# Side-chain swaps in a minibinder against an Asp23/Gls24 family protein

The target is an Asp23/Gls24 family envelope stress response protein from Clostridia.

Target sequence: MANVGISPESKGKIVYNESIVKGIVAIAVESVEGVKIKVDKKGKSTLKDSVKIVSDKNGIYVTVCVSILYGYNVPDVSYNIQHEIRQNVESMSKYKISKVDVFINDVLFDSALSDN

Starting binder sequence: MEDINELFIYLVKKGVRISLSGDGNGFTFEISTGDNSYFFELPPEKNKEKFLERMNKEMKKLFKKLAKELKKQ

Structure prediction before any mutation:
Amino acid sequence: MANVGISPESKGKIVYNESIVKGIVAIAVESVEGVKIKVDKKGKSTLKDSVKIVSDKNGIYVTVCVSILYGYNVPDVSYNIQHEIRQNVESMSKYKISKVDVFINDVLFDSALSDN
Amino acid sequence: MEDINELFIYLVKKGVRISLSGDGNGFTFEISTGDNSYFFELPPEKNKEKFLERMNKEMKKLFKKLAKELKKQ
């Protein structure tokens, strides 16, 4: 009945503040060792291009694109990201996470470890 | 053949897409090129160490398979 997909624009829908949810997701990802949210062309992280949130009647679908620091284990990092996203979003909001997709787009060797 | 980190780097440089998805039914690991997609699934697993062992084993198989295919083409 409804069109399904990664980005269903459900009509009625769930009233949520996308900007706040994206912020929670970013905090969750930054808490995981060995990853960085993808940076923009100036070398700064950009939330818009790396975190996508959509929702439908089944819940919230999160897609996050990250770079992994060399030497870290892809499944381990991905598992931790999913755990932190679910914990933070569901504890700080009333929404349920239906699915979390973690894309690994790059490998970083050192410069992504700057303290900020 | 080799270290999983070397395979991973090689594949990323080739532009493959790598994702791990999780929902209430478990986890799906997918690696794809523009032409083909390969994946495997694991059921929900409470023991993280067991999950990692299974996931890494299967992931390495796919990395090796796809790397070999890309080198032959």

Every structure and outcome here reflects a computational prediction of the interface, and none comes from a laboratory measurement.

## Step 1: L20T+N56Y

Applied to the starting binder, the first working design, L20T+N56Y is predicted to be tolerated. In the binder's first strand, Thr20 gives up leucine's contact with target Ser78 but hydrogen-bonds to target Gln82 through its side chain, which may compensate. In the second helix, Tyr56 stays against target Pro75 and loses the hydrogen bond to target Asn73. With no net gain, neither swap is kept.

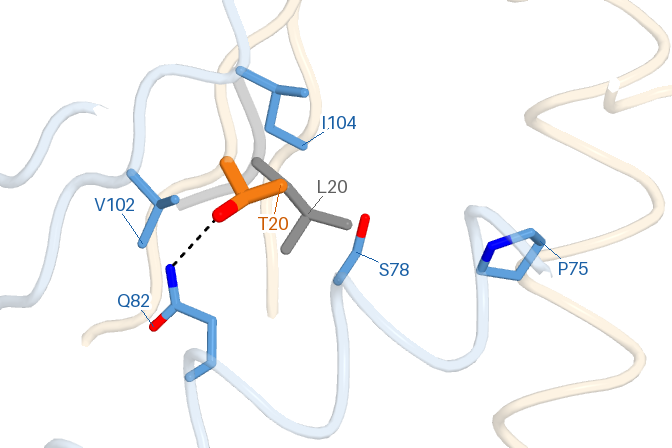
L20T near target Ser78, Gln82 and Val102, with the old side chain in gray, the new one in orange and target residues in blue. Only one of the repeated predictions is pictured each time, with dashes for its possible hydrogen bonds; some don't hold up in repeat predictions, and the text doesn't count them.

## Step 2: L52M+M59I

With L52M+M59I, both in the binder's second helix, computed binding is essentially unchanged. Met52 covers target Pro75 and Asp76 as leucine does, while the shorter Ile59 keeps Pro75 but no longer reaches target Val74. This patch appears to accept more than one nonpolar shape. The working design stays as it is.

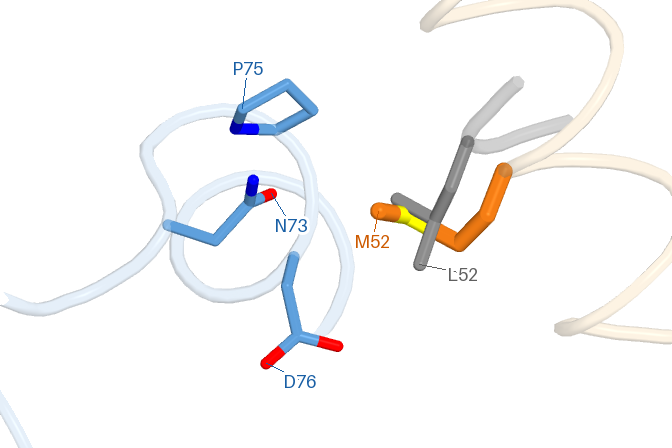
L52M beside target Asn73, Pro75 and Asp76.

## Step 3: V12Q+L20N

The calculation strongly disfavors V12Q+L20N. Gln12, in the binder's first helix, adds a hydrogen bond to the backbone of target Asn105, and Asn20 replaces leucine's packing with hydrogen bonds to target Ser78 and Gln82. Amides must shed water to form such bonds, and the new contacts may not repay that cost. Either swap could be responsible, and both are dropped.

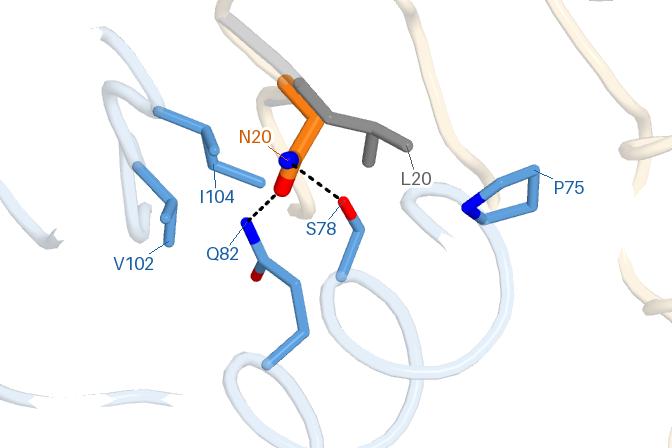
L20N among target Ser78, Gln82, Val102 and Ile104.

## Step 4: L20W+M59I

Predicted affinity is much lower with L20W+M59I. Binder Trp20 lies against target Ser78 and Gln82 with its backbone hydrogen bonds intact, and Ile59 again loses target Val74. Because M59I is tolerated in step 2, suspicion falls on the tryptophan. Its rigid double ring may be too large for the site, although the contacts themselves do not show the problem.

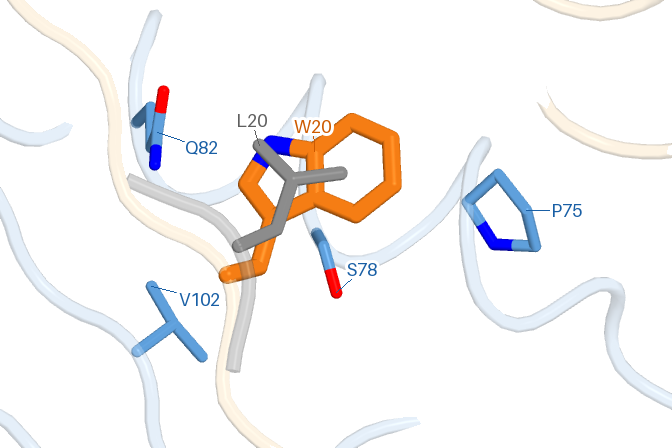
L20W with target Pro75, Ser78, Gln82 and Val102.

## Step 5: F27N+M59V

F27N+M59V makes little difference to computed binding. In the binder's second strand, Phe27 rests against target Tyr79 and Gln82, whereas Asn27 only grazes Gln82. Val59 retains target Pro75 and loses Val74. New hydrogen bonds, from binder Asn5 to the backbone of target Gly71 and from binder Asn56 to target Asp76, may offset the lost packing. The pair is not carried forward.

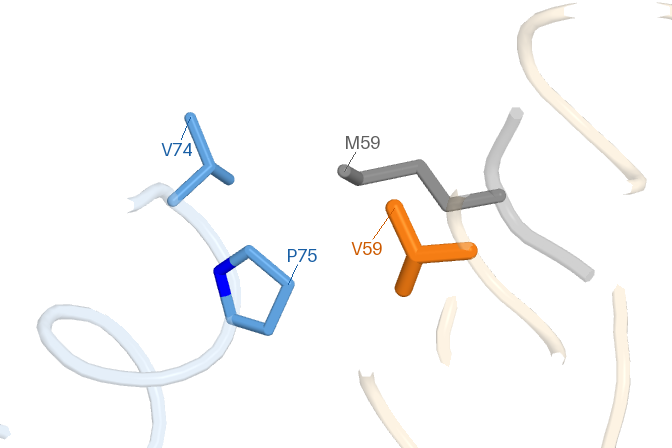
M59V next to target Val74 and Pro75.

## Step 6: V12I+I18K

V12I+I18K is predicted to be severely damaging. Binder Ile12 spreads over target Asn105, Asp106 and Val107, and Lys18 in the first strand preserves the backbone pairing with target Ile104, so the contacts offer no obvious cause. One possibility is that lysine brings a charge into the nonpolar surroundings of Ile104 with nothing to balance it.

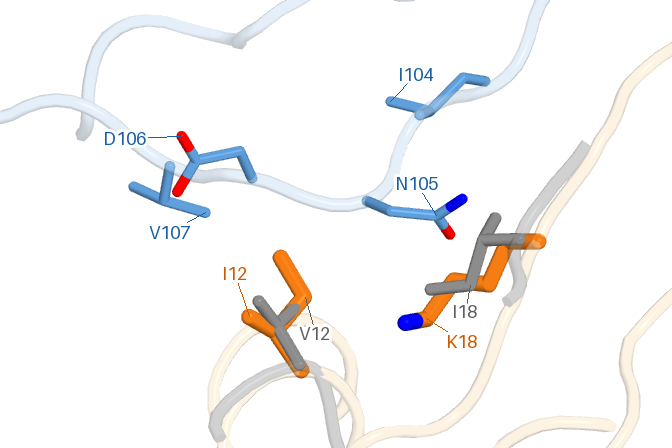
I18K and V12I along target Ile104, Asn105, Asp106 and Val107.

## Step 7: V12T+S21I

The V12T+S21I variant is a poorer predicted binder. Thr12 shifts its contact from target Asp106 to Val107. In the binder's first strand, Ile21 touches target Lys99 and Asp101 but cannot reproduce serine's hydrogen bond to Asp101. A hydrocarbon is plausibly a poor substitute for a hydroxyl beside these charged residues.

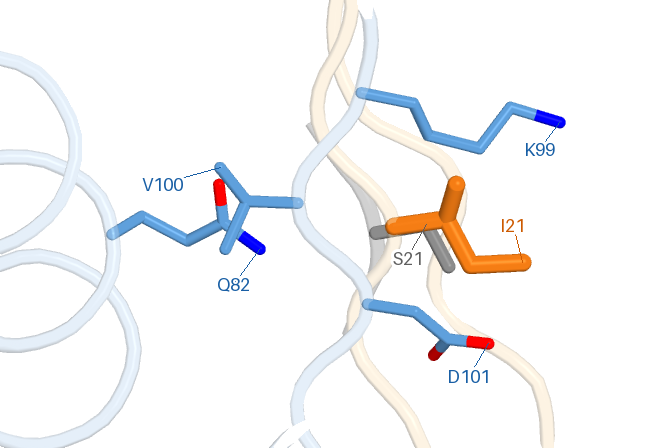
S21I facing target Lys99, Val100 and Asp101.

## Step 8: S21N+L52T

Computed binding goes down with S21N+L52T. Although polar, binder Asn21 also lies against target Lys99 and Asp101 without forming the hydrogen bond, which suggests that serine's geometry matters as well as its polarity. The smaller Thr52 keeps target Pro75 but loses Asp76, and may share in the decline.

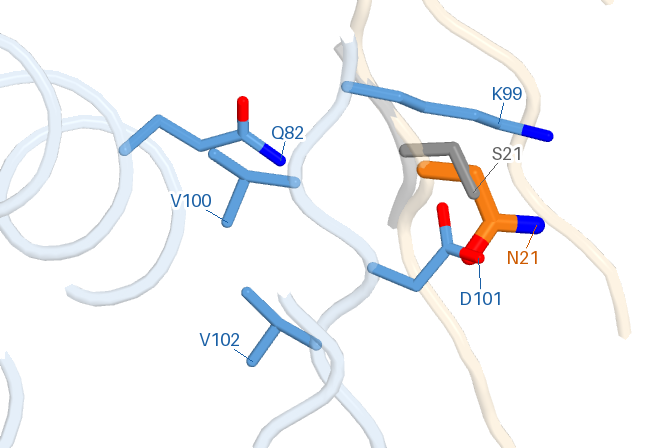
S21N alongside target Lys99, Asp101 and Val102.

## Step 9: R17N+N56R

R17N+N56R is predicted to be advantageous. Arg17, in the binder's first strand, has no stable partner on the target, whereas Asn17 lies against target Phe103 and hydrogen-bonds to Asn105. In the second helix, Arg56 keeps target Pro75 and exchanges the hydrogen bond to target Asn73 for a salt bridge with Asp76.

Binder Lys48 meanwhile loses its own bridge to Asp76 and its hydrogen bond to target Asn80, so the acid in effect changes partners. Either swap could supply the gain, and both enter the working design.

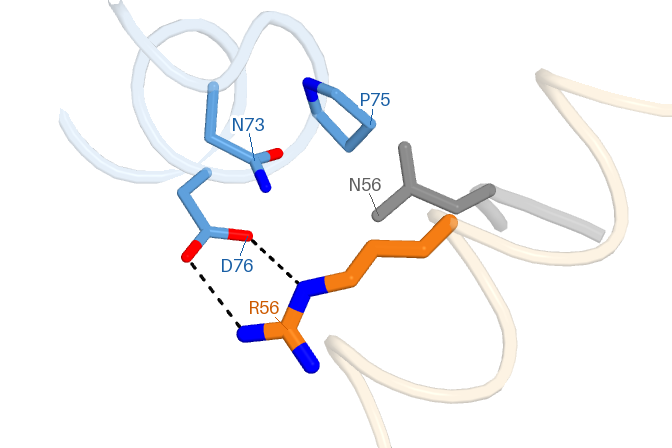
N56R near target Asn73, Pro75 and Asp76.

## Step 10: I18V+F39S

Against the new working design, I18V+F39S is disfavored by the calculation. Binder Ile18 now has side-chain contact with target Ile104, and valine, one carbon smaller, loses it while keeping the backbone hydrogen bonds. Position 39, in the binder's third strand, has no lasting target contact with either residue, so any effect there is probably on the binder's own fold.

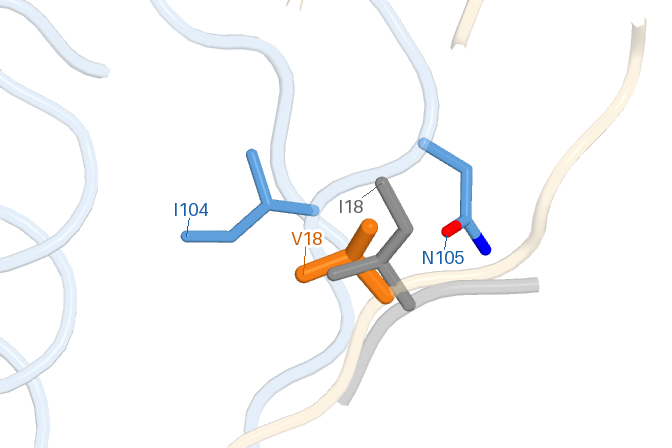
I18V opposite target Ile104 and Asn105.

## Step 11: N17I+G24W

N17I+G24W lowers predicted affinity. Binder Ile17 still meets target Phe103 but has no polar group for target Asn105, a hint that this hydrogen bond is useful. In a binder loop, Gly24 lightly brushes target Arg86, and tryptophan finds no steady contact despite its size. Losing glycine's flexibility may also strain the loop.

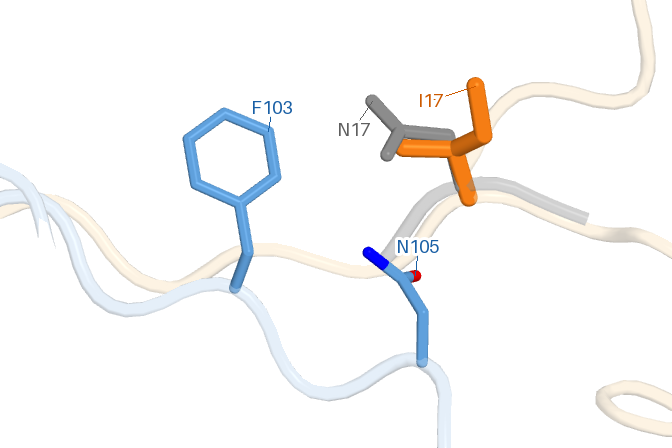
N17I beside target Phe103 and Asn105.

## Step 12: I9M+L20N

I9M+L20N gives a far poorer predicted binder. Met9, in the first helix, reaches the same target residues as isoleucine: Tyr70, Val107 and Phe109. Asn20 again trades packing for hydrogen bonds to target Ser78 and Gln82, and binder Phe27 loses target Tyr79. This repeat of the large drop in step 3, with a different companion swap, points toward the asparagine.

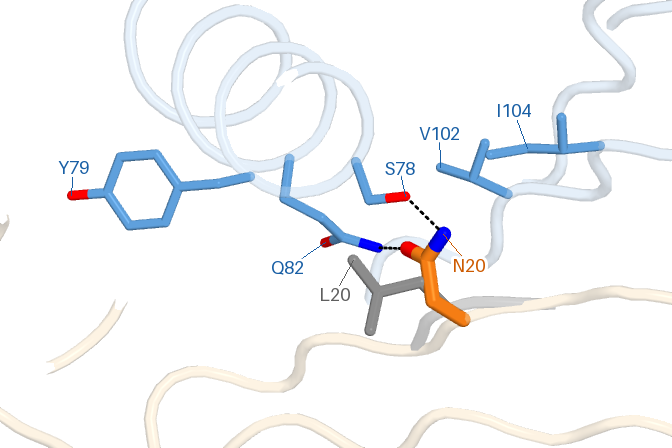
L20N surrounded by target Ser78, Tyr79, Gln82 and Val102.

## Step 13: S19M+M55W

S19M+M55W is predicted to be damaging. Met19, in the binder's first strand, keeps target Phe103 and extends to Asp101, while Trp55 in the second helix touches target Pro75 as methionine does. No contact disappears, so the contacts leave the result unexplained. The added bulk may be hard to accommodate at one site or both.

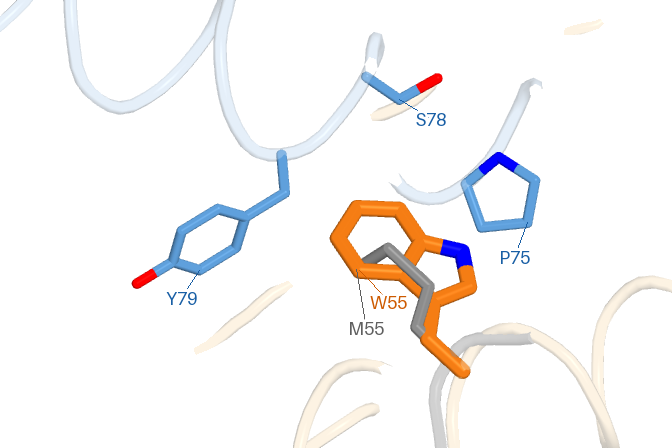
M55W near target Pro75, Ser78 and Tyr79.

## Step 14: I18T+L52I

With I18T+L52I, computed binding falls. Binder Thr18 gains a hydrogen bond to the backbone of target Ile104 but, like valine, loses the packing against that residue. Ile52 keeps target Asp76 and Tyr79 and adds Pro75. The missing nonpolar contact at position 18 seems the likelier cause, though binder Phe27 also parts from Tyr79.

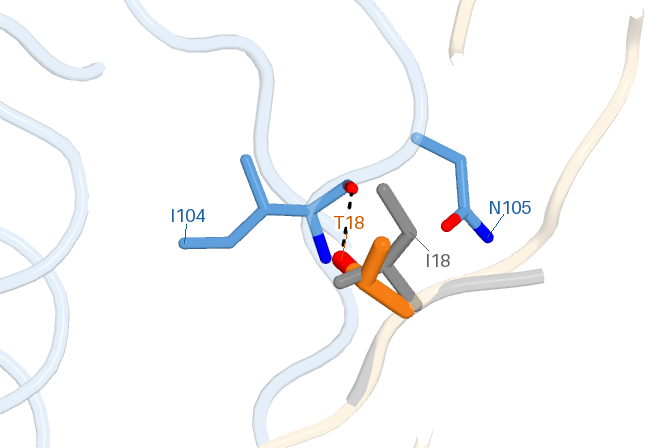
I18T with target Ile104 and Asn105.

## Step 15: N5P+I18M

N5P+I18M is predicted to be tolerated, with no clear gain. Pro5, in the binder's first helix, loses asparagine's hydrogen bond to the backbone of target Tyr72. Met18 preserves both the backbone bonds and the packing against target Ile104, which binder Phe29 now also engages. A loss and a gain may be cancelling, and the working design is unchanged.

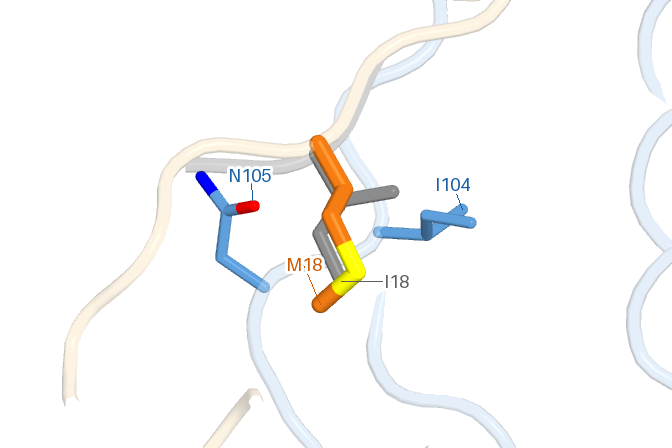
I18M next to target Ile104 and Asn105.

## Step 16: I18W+F27Y

Predicted affinity drops sharply with I18W+F27Y. Binder Trp18 still contacts target Ile104, but its backbone hydrogen bond to target Asn105 is gone, and neighboring Asn17 leaves target Phe103. This pattern suggests that the large ring distorts the end of the binder's strand. Tyr27 keeps target Gln82 but loses Tyr79, which may add to the cost.

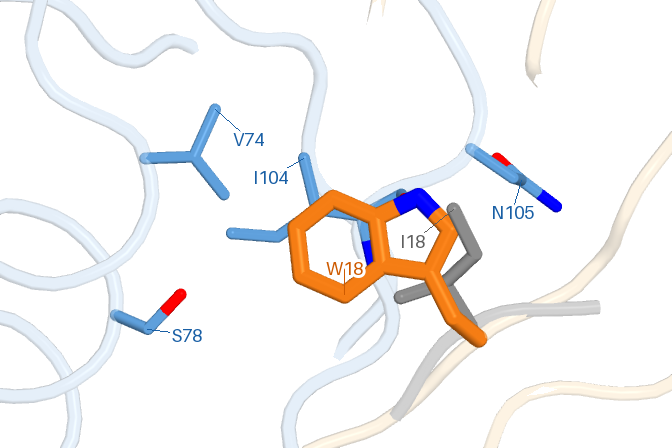
I18W among target Val74, Ser78, Ile104 and Asn105.

## Step 17: F27Q+M55S

F27Q+M55S is heavily disfavored by the calculation. Binder Gln27 only skims target Tyr79 and Gln82, and Ser55 hardly reaches target Pro75. Binder Asn17 and Ile18 lose their side-chain contacts too. Since a polar residue at position 27 is tolerated in step 5, the likelier cause is the loss of Met55, or of both nonpolar side chains at once.

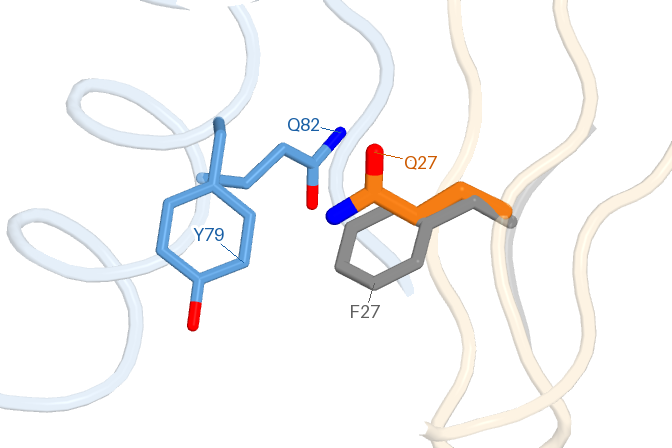
F27Q facing target Tyr79 and Gln82.

## Step 18: N17H+F29Y

Computed binding goes down steeply with N17H+F29Y. Binder His17 loses the contact with target Phe103 and the hydrogen bond to target Asn105. In the second strand, Tyr29 lacks even phenylalanine's faint contact with target Ile104, and binder Ile18 no longer nestles against that residue. The added hydroxyl may disturb a nonpolar cluster, but the effects of the two swaps cannot be separated.

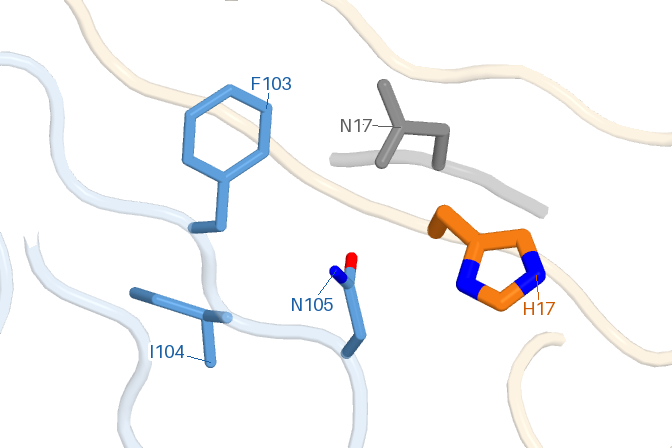
N17H alongside target Phe103, Ile104 and Asn105.

## Step 19: I18M+F51M

I18M+F51M yields a better predicted binder. As in step 15, Met18 keeps isoleucine's contacts and binder Phe29 closes on target Ile104. In the second helix, Met51 takes over phenylalanine's contact with target Tyr79. Flexible methionines may settle more closely against these surfaces. Because I18M brings no gain alongside N5P, either F51M contributes here or the proline masks a benefit there. Both swaps join the working design.

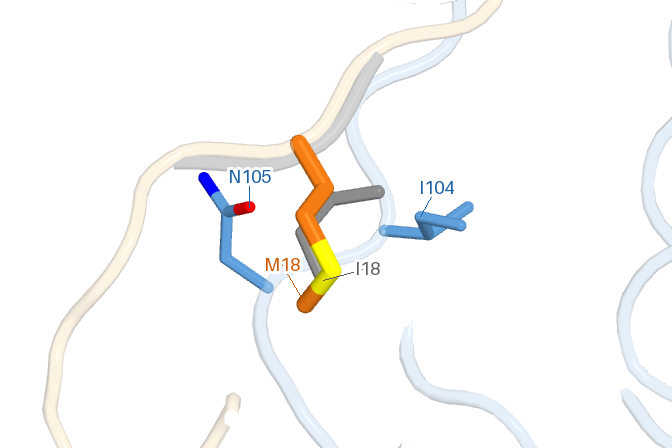
I18M opposite target Ile104 and Asn105.

## The resulting design: R17N+I18M+F51M+N56R

The best design overall combines the swaps of steps 9 and 19. Its predicted affinity is much higher than that of the starting binder, and its interface is modelled with confidence.

Final binder sequence: MEDINELFIYLVKKGVNMSLSGDGNGFTFEISTGDNSYFFELPPEKNKEKMLERMRKEMKKLFKKLAKELKKQ

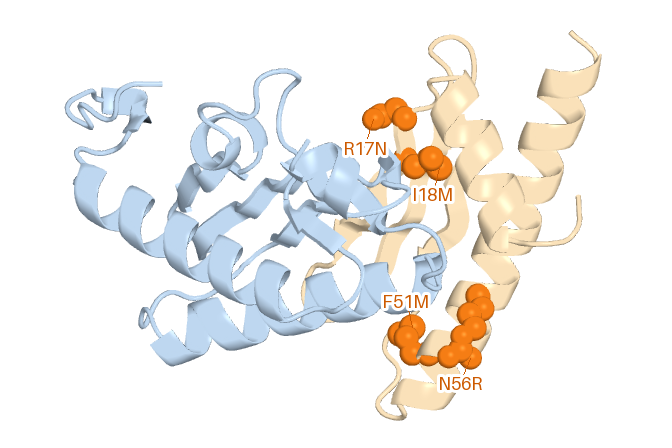
The whole final complex, with the target in pale blue, the binder in pale orange and the side chains that differ from the start as orange spheres.

## What this target wants from a binder

The predictions favor a binder strand that pairs with the target's sheet, joining the backbones of binder positions 18, 20 and 22 to target Ile104, Val102 and Val100. Side-chain preferences are inferences, since every swap is made with a partner. Position 18 suits a medium nonpolar residue, methionine or isoleucine, that reaches Ile104. Position 20 suits leucine against target Ser78 and Gln82, with threonine tolerated. Small polar residues fit on either side: binder Asn17 for target Asn105, and binder Ser21 for target Asp101.

Around this strand, the favored design supplies nonpolar cover. Binder Phe8 meets target Ile68, Val74 and Ile104, and binder Ile9 meets target Tyr70, Val107 and Phe109. Binder Phe27, Met51, Leu52 and Met55 gather around target Tyr79, while binder Arg56 lies over target Pro75 and pairs with Asp76. Binder position 59 accepts smaller aliphatic residues.

The calculations argue against asparagine or tryptophan at binder position 20, and against charged, shortened or very bulky residues at 18. Pairs that replace binder Val12, Asn17, Ser21, Phe29 or Met55 also lower predicted affinity. Several disfavored variants gain hydrogen bonds, so a new polar contact is no assurance of better computed binding when it displaces well-fitted nonpolar packing.